The target, a cold-shock protein from Cellvibrionales (possibly one domain of it): MNLSNVSFSLPRRRKAAEGREIGTVKWFSGSKGFGFITRDNGEEIFVHFRSMQKDSKRLGPGLDVEYAIVEGDKGPEAADVVVV

The starting binder, a nanobody (VHH) of 121 residues: QVQLQESGGGLEQPGGSLRLSCATSGVTSNLLGLGWYRQAPGKQRELVATFGIDDEIYYADFVEGRFTISRDNAKNTVYLQMNGLRPEDTAVYYCHALLLRIDVWGTSDYWGQGTQVTVSS

This is the structural model for those sequences.
């Protein structure tokens, strides 16, 4: 569901596709090949460079992304990351 | 243990300048970022400018070349030079340090107390 084109009397959350979440890049390093995304609940989730779409080498703080969650060695990780 | 102390805020007119300073202590080698955020009334805290690792610098789009982040490692101080100030730059400005956690994937945020910048309309 898209964000409404009408005015907001109350904030509306952006909806992700089923099984996915929308979050905001907290930190990312292209040279180190990983980063962190802040989830809507305030938790952080790890993202590896290989989990991003082509041409996402320069993710910066503040960019909104959509992703799936998979289990990694140290807990959940973002997969199939798309800038939105 | 990490301590951040901002100074240099104040009241300015549109087009004016201010230089913010942040004295740092207790910052360790796992530093991922050191820089500035701001929060205007009724809005979420947002990135202004930050040093990353490997001498990377990030500026928010709204900065539009008007602000410059710098640091003096001998004084353990990071600065934000703010030029071309506009009324929409009115906010509390916070120094921020981001450190990598080792035990689990995650980061730790450290914030100063903030310094008010007010640009008259």
């Amino acid at each position: 569901m898209n964000l409404s084109n009408v005015s907001f009397s109350l904030p509306r959350r952006r909806k992700a596709a089923e099984g996915r979440e929308i979050g905001t890049v907290k930190w990312f390093s292209g040279s180190k090949g990983f980063g962190f995304i802040t989830r809507d609940n305030g938790e952080e989730i790890f993202v590896h460079f290989r989990s991003m779409q082509k041409d996402s080498k320069r993710l910066g703080p503040g960019l909104d992304v959509e992703y799936a969650i998979v289990e990694g060695d140290k807990g959940p990780e973002a997969a199939d990351v798309v800038v939105v | 243990q990490v301590q951040l102390q901002e100074s240099g805020g104040g009241l300015e007119q549109p087009g004016g300048s201010l230089r913010l300073s942040c004295a740092t202590s207790g910052v360790t080698s796992n530093l991922l970022g050191l820089g500035w955020y701001r929060q205007a009334p009724g809005k979420q805290r947002e990135l202004v400018a930050t040093f990353g690792i490997d001498d990377e610098i990030y500026y928010a789009d709204f900065v539009e070349g008007r602000f410059t982040i710098s640091r003096d490692n001998a004084k353990n101080t990071v600065y934000l030079q703010m030029n071309g100030l506009r009324p929409e730059d009115t906010a509390v400005y916070y120094c921020h340090a981001l450190l990598l956690r080792i035990d689990v994937w995650g980061t730790s945020d450290y914030w100063g107390q903030g310094t008010q910048v007010t640009v008259s309309s």

The site is a sheet face carrying the target's Trp27, Phe34, Phe36 and Phe46, bordered by charged residues and loops. The binder's Leu32 (CDR1), Ile53 (CDR2) and Leu98 (CDR3) gather around Trp27. Further along CDR3, Leu100, Trp105 and Thr107 cover the target's Phe36, while Asp109 pairs with its Lys26. Numbering runs sequentially along each chain, without an antibody scheme.

All structures here are computed models, and every effect on binding is predicted from them rather than measured.

## Design 1: I53W and W105R

The predicted interaction between the target and the I53W/W105R variant benefits. Trp105 lay against the target's Phe36, Phe46 and Lys74. Arg105 gives up Phe36, keeps the other two and adds a salt bridge to Glu77. Arginine plausibly suits this spot because its long stem can lie along a ring while its charged tip reaches an acid. The binder's Trp53 retains isoleucine's contacts with Ser29 and Lys32 but loses Trp27. The mutations share the credit, and both enter the working design, the best one so far.

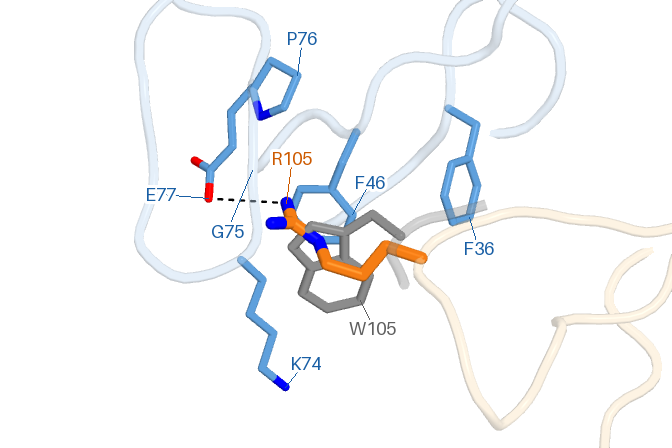
W105R beside the target's Phe36, Phe46, Lys74 and Glu77, with the old side chain gray, the new one orange and target residues blue. These views use one predicted model apiece and draw its polar contacts as dashes; the text follows the consensus of the predictions, so the two can differ.

## Design 2: G52N and E56Y

Versus the working design, the G52N/E56Y variant is predicted to be the stronger binder. In CDR2, Gly52 had no steady contact, whereas Asn52 hydrogen-bonds to the target's Trp27, whose ring NH offers a natural partner for an amide. Glu56 only brushed the target's Phe28, Tyr56 finds no lasting partner, and the binder's Trp53 loses Ser29. The new hydrogen bond is the likeliest source of the gain, though it is not isolated. Both mutations are carried forward.

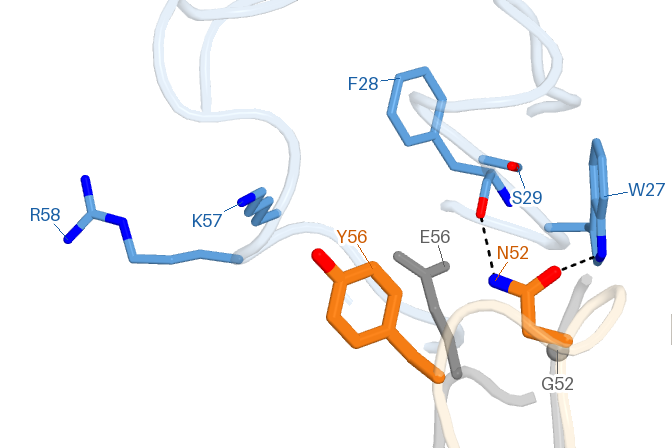
G52N and E56Y with the target's Trp27, Phe28, Ser29 and Arg58.

## Design 3: D55N and R105Y

D55N and R105Y, when placed in the working design, shift predicted binding unfavorably. Neither Asp55 nor Asn55 in CDR2 touches the target steadily. Tyr105 still rests on the target's Phe46 and Lys74, but a neutral phenol cannot form the salt bridge to Glu77, which may explain the decline. Neither mutation is kept.

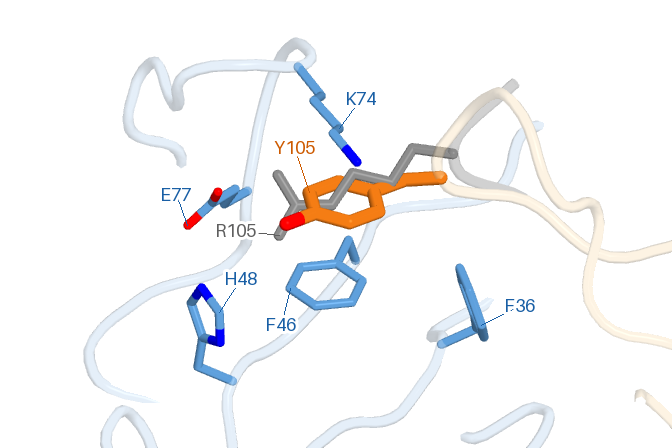
R105Y among the target's Phe36, Phe46, Lys74 and Glu77.

## Design 4: L32V and R105F

For L32V with R105F, predicted affinity declines from that of the working design. The shorter Val32 keeps the backbone hydrogen bond and packing with the target's Trp27 but no longer reaches its Lys32. Phe105 adds Phe36 to its contacts at the expense of the Glu77 salt bridge, and the binder's Leu100 picks up Trp27. The added nonpolar contact apparently fails to repay the losses, and the pair is dropped.

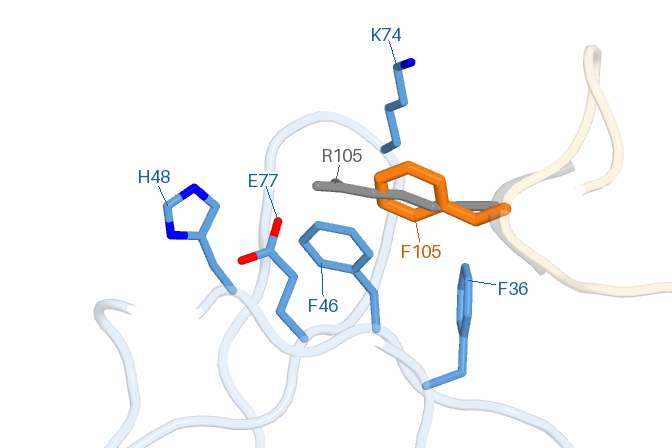
R105F with the target's Phe36, Phe46, Lys74 and Glu77.

## Design 5: D55P and L98F

With D55P and L98F present, the binder's hold on the target is expected to loosen greatly. Phe98 keeps leucine's contact with the target's Trp27 and extends to Lys26, while Pro55, like aspartate, has no steady partner. Elsewhere the binder's Asp54 and Tyr58 gain hydrogen bonds to the target's backbone, and its Leu32 loses Lys32. These contacts do not explain so large a decline, although proline could strain the CDR2 turn. The working design stands.

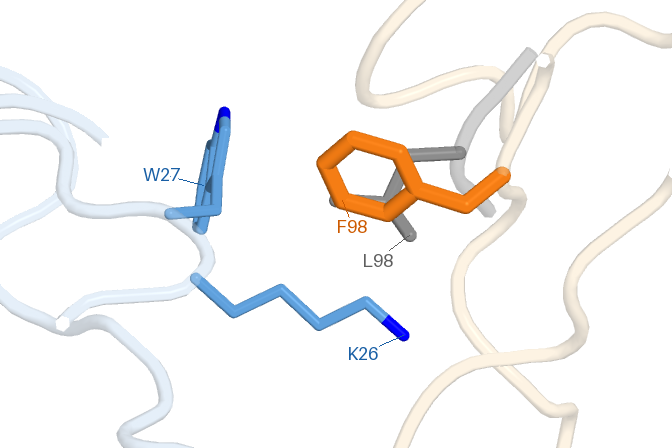
L98F next to the target's Lys26 and Trp27.

## Design 6: N52T and R105T

Introduce N52T and R105T, and the result is a large decline in predicted binding. Thr52 loses the hydrogen bond to the target's Trp27 and merely grazes it. Thr105 has only glancing contact with Phe36, Glu44 and Lys74, giving up both the Phe46 packing and the salt bridge. Threonine seems too short for either job, and neither mutation is retained.

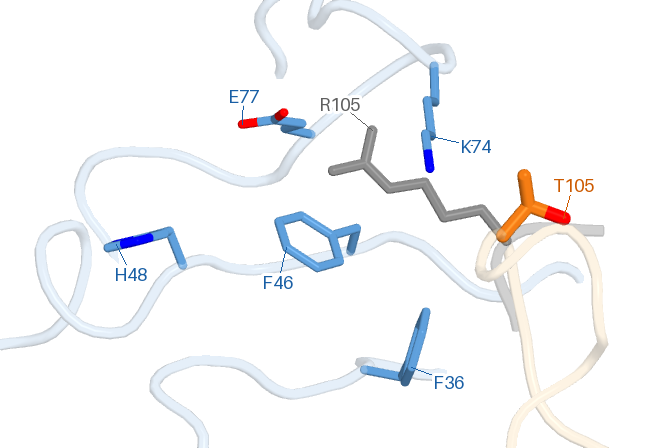
R105T facing the target's Phe36, Phe46, Lys74 and Glu77.

## Design 7: L32Y and D55G

The modelled interaction between the target and the L32Y/D55G variant suffers badly. Leu32 had nestled against the target's Trp27 and Lys32, while Asp55 had no steady contact. The variant settles into no reliable pose, so its contacts cannot be read. Tyrosine might crowd Trp27, or glycine might make CDR2 too flexible. Both are set aside.

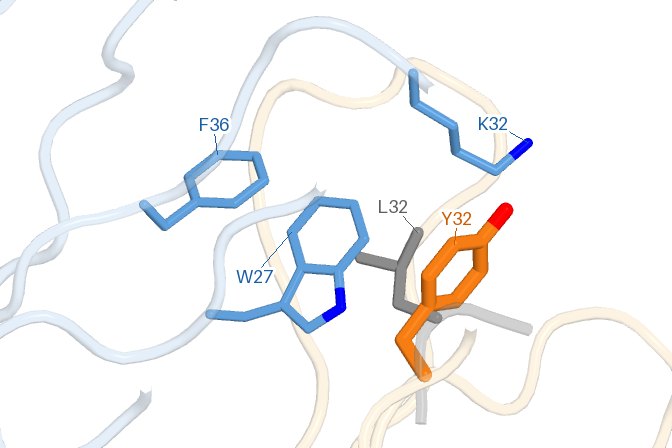
L32Y near the target's Trp27, Lys32 and Phe36.

## Design 8: N52W and T107N

Against the working design, the N52W/T107N variant is predicted to be a far weaker binder. The mutations replace Asn52, the hydrogen-bond partner of the target's Trp27, and Thr107, which bonds to Lys26 and Glu44 and leans on Phe36. No dependable pose emerges. Disturbing two polar anchors together is a plausible cause, but the blame cannot be divided, and neither mutation stays.

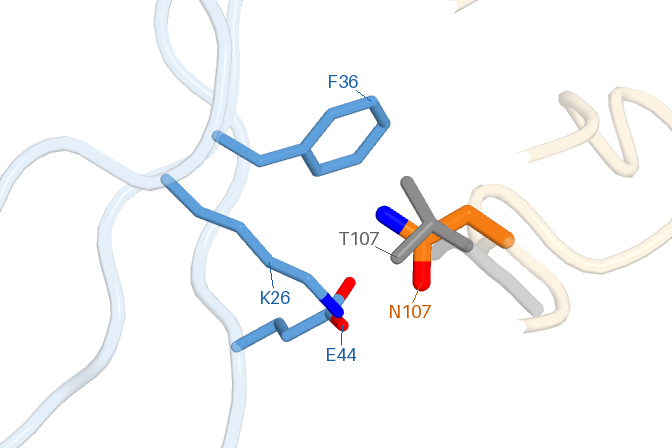
T107N with the target's Lys26, Phe36 and Glu44, the variant being laid onto the earlier design's pose.

## Design 9: R105S and T107V

Placed in the working design, R105S and T107V shift predicted binding sharply for the worse. Ser105 only skims the target's Phe36 and Phe46, and the Glu77 salt bridge is gone. Val107 has threonine's shape and fits against Lys26, Phe36 and Glu44, but it lacks the hydroxyl, and even the backbone hydrogen bond to Glu44 disappears. Shape alone is probably not enough between two charged groups. The pair is discarded.

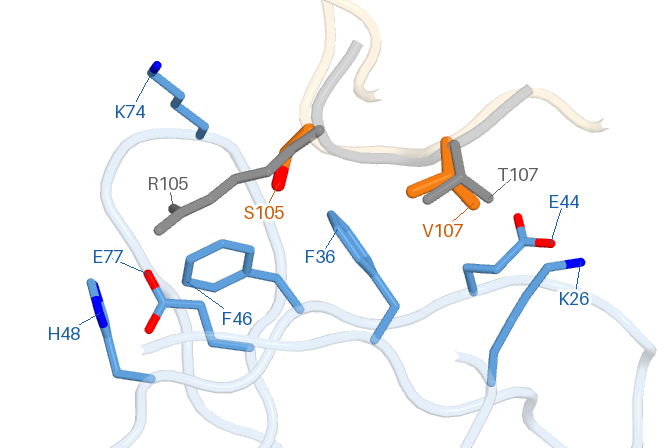
T107V and R105S with the target's Lys26, Phe36, Glu44, Phe46 and Glu77.

## Design 10: D55Q and Y56I

For D55Q with Y56I, predicted affinity shows no real departure from the working design. Neither CDR2 position engages the target steadily, before or after. Both seem to allow some variety, including loss of the charge at 55, although this does not clear proline or glycine there. The working design keeps Asp55 and Tyr56.

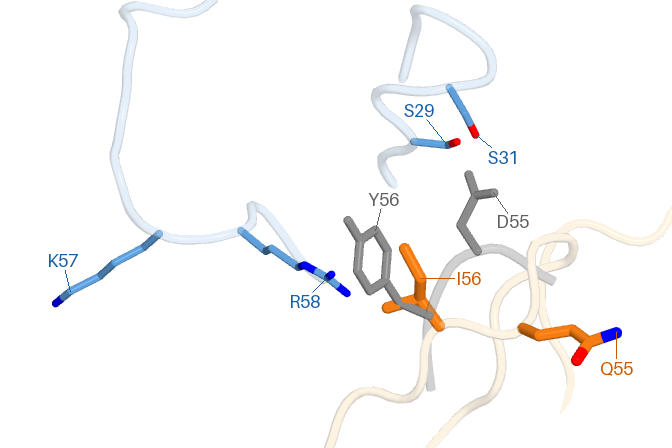
Y56I and D55Q near the target's Ser29, Ser31, Lys57 and Arg58.

## Design 11: L32S and N52S

Once L32S and N52S are present, the binder's modelled hold loosens markedly. Ser32 preserves the backbone hydrogen bond and some packing with the target's Trp27 but loses its Lys32, and Ser52 makes no steady contact. The pose shifts, with the binder's Asp54 bonding to Ser29 and its Leu100 meeting Trp27 and Lys32. Two small side chains probably leave Trp27 poorly supported despite this rearrangement. Neither is adopted.

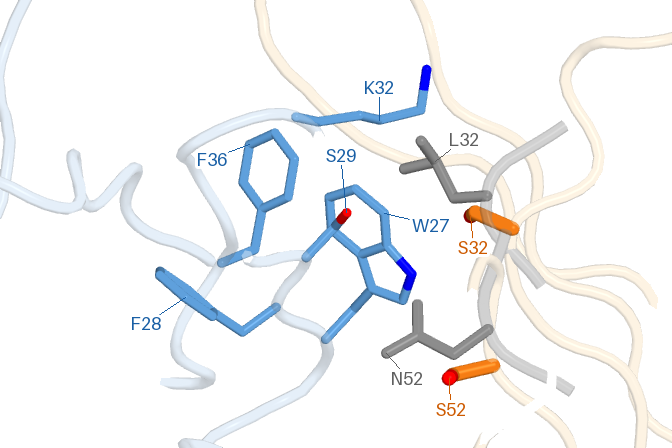
L32S and N52S around the target's Trp27, Phe28, Ser29 and Lys32.

## Design 12: N52F and L100V

Introducing N52F and L100V brings a decline in predicted binding. Phe52 trades the hydrogen bond to the target's Trp27 for nonpolar contact with Trp27 and Pro61. In CDR3, Leu100 spanned the target's Phe34 and Phe36, whereas Val100 reaches only Phe36. Either the lost bond or the thinner cover of these rings could be responsible, and the working design is unchanged.

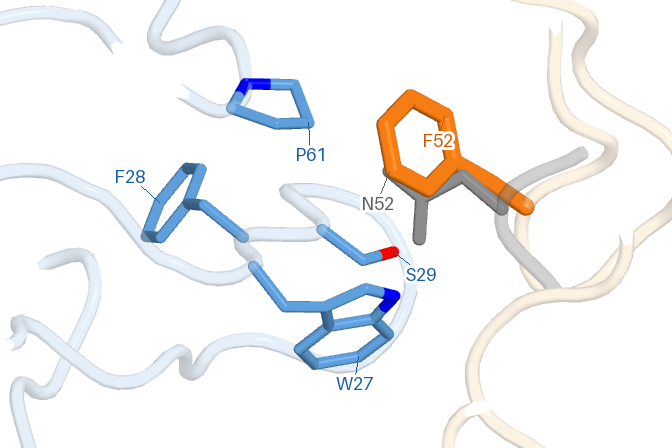
N52F with the target's Trp27, Phe28, Ser29 and Pro61.

## Design 13: Y58F and R105W

The computed interaction between the target and the Y58F/R105W variant suffers. The binder's Phe58 still lies on the target's Gly60 and Pro61 but, lacking a hydroxyl, loses the hydrogen bond to the Leu59 backbone. Restoring Trp105 regains Phe36 and forfeits the Glu77 salt bridge. Both positions keep their packing and shed a polar link, suggesting that such links matter here. Neither mutation is carried forward.

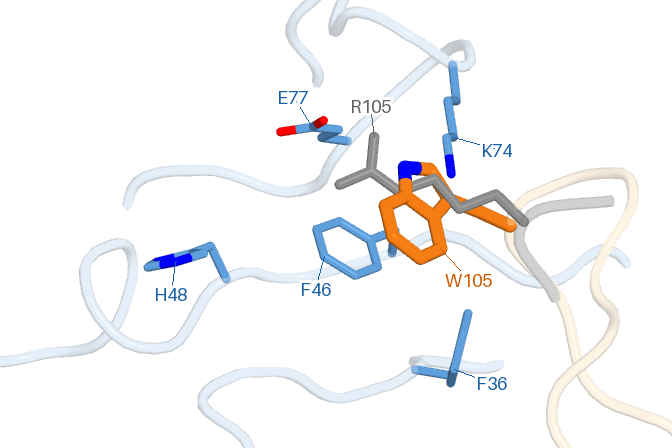
R105W among the target's Phe36, Phe46, Lys74 and Glu77.

## Design 14: L98I and R105Y

Compared with the working design, the L98I/R105Y variant is expected to bind more weakly. Ile98 keeps contact with the target's Trp27 and adds Lys26. This time Tyr105 touches and hydrogen-bonds to Glu77 while remaining on Phe46 and Lys74. A neutral hydrogen bond may be a poor substitute for the salt bridge, though branching at 98 could also carry a cost. Both are left behind.

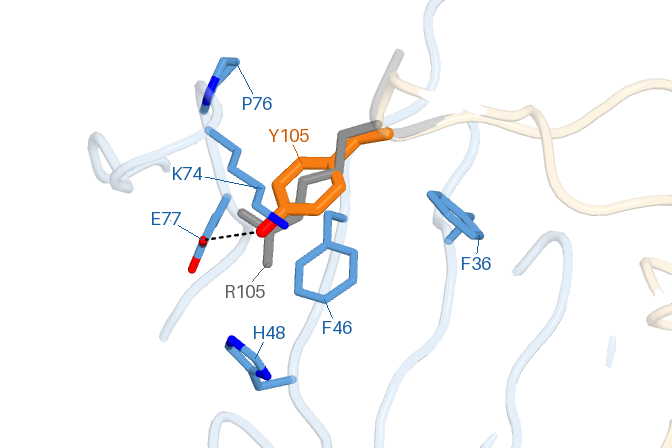
R105Y with the target's Phe46, Lys74, Pro76 and Glu77.

## Design 15: N52W and D109E

Adding N52W and D109E to the working design shifts predicted binding very unfavorably. Trp52, like phenylalanine before it, lies against the target's Trp27 and Pro61 without asparagine's hydrogen bond. Glu109 preserves the salt bridge to Lys26 and adds packing there, and the binder's Arg105 gains a hydrogen bond to the Gly75 backbone. The lost bond at 52 is the clearest suspect, though the contacts do not fully explain the size of the drop. The pair is not kept.

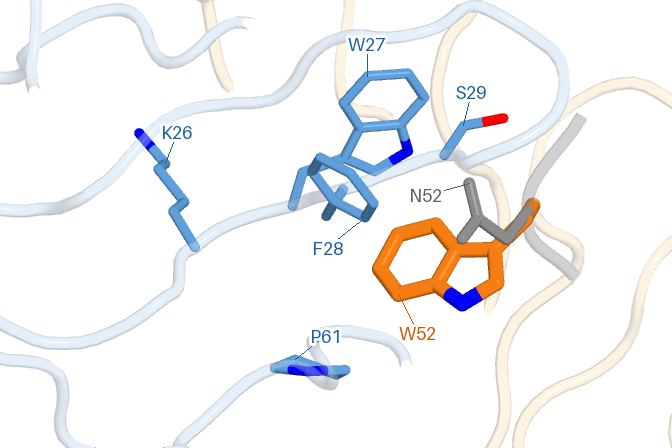
N52W beside the target's Trp27, Phe28, Ser29 and Pro61.

## Design 16: G33A and G106M

For G33A with G106M, predicted affinity improves on the working design. In CDR1, Ala33 lightly touches the target's Trp27, where glycine had no steady contact. In CDR3, Met106 only brushes Phe36 and Glu44, as glycine did. The binder's Tyr58 gains contact with Leu59, and its Asp109 is no longer close to the like-charged Glu44. Relief of that repulsion may help, as may stiffer loops after the loss of two glycines, but the direct contacts explain little. Both mutations are kept.

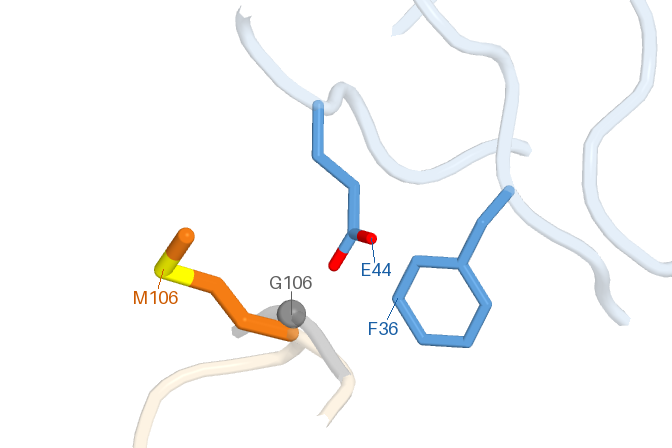
G106M next to the target's Phe36 and Glu44.

Design 16 is the best overall, carrying G33A, G52N, I53W, E56Y, W105R and G106M. It is predicted to bind far better than the starting nanobody, though its modelled interface is only moderately certain.

Its sequence: QVQLQESGGGLEQPGGSLRLSCATSGVTSNLLALGWYRQAPGKQRELVATFNWDDYIYYADFVEGRFTISRDNAKNTVYLQMNGLRPEDTAVYYCHALLLRIDVRMTSDYWGQGTQVTVSS

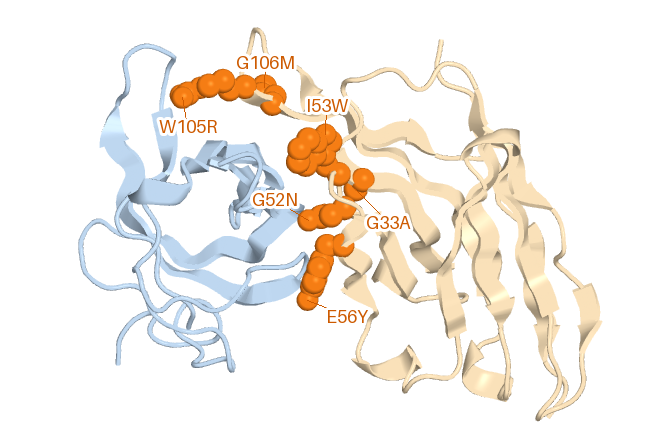
The whole final complex, with the target pale blue, the binder pale orange and the side chains that differ from the start as orange spheres.

Since the mutations came in pairs, the preferences at single positions are inferences. The predictions favor a binder that covers the target's aromatic face and meets the polar groups around it. At the target's Trp27, they favor leucines at binder positions 32 and 98 and a hydrogen-bonding asparagine at 52. Leucine at 100 has the reach to span Phe34 and Phe36, and arginine at 105 both lies on Phe46 and pairs with Glu77. Threonine at 107 supplies a hydroxyl for Lys26 and Glu44, aspartate at 109 pairs with Lys26, and tyrosine at 58 combines a ring for Pro61 with a hydroxyl for the Leu59 backbone. Trp53, Ala33 and Met106 accompany predicted gains without individual credit. Position 56 appears more permissive, although its tyrosine rests on the target's Arg58 in the final model.

The predictions argue against shortening the side chains at 32, 52, 100 or 105, placing large rings at 32, 52 or 98, and putting proline or glycine at 55. Most consistently, they disfavor giving up a hydrogen bond or salt bridge at 52, 58, 105 or 107 in return for nonpolar contact alone.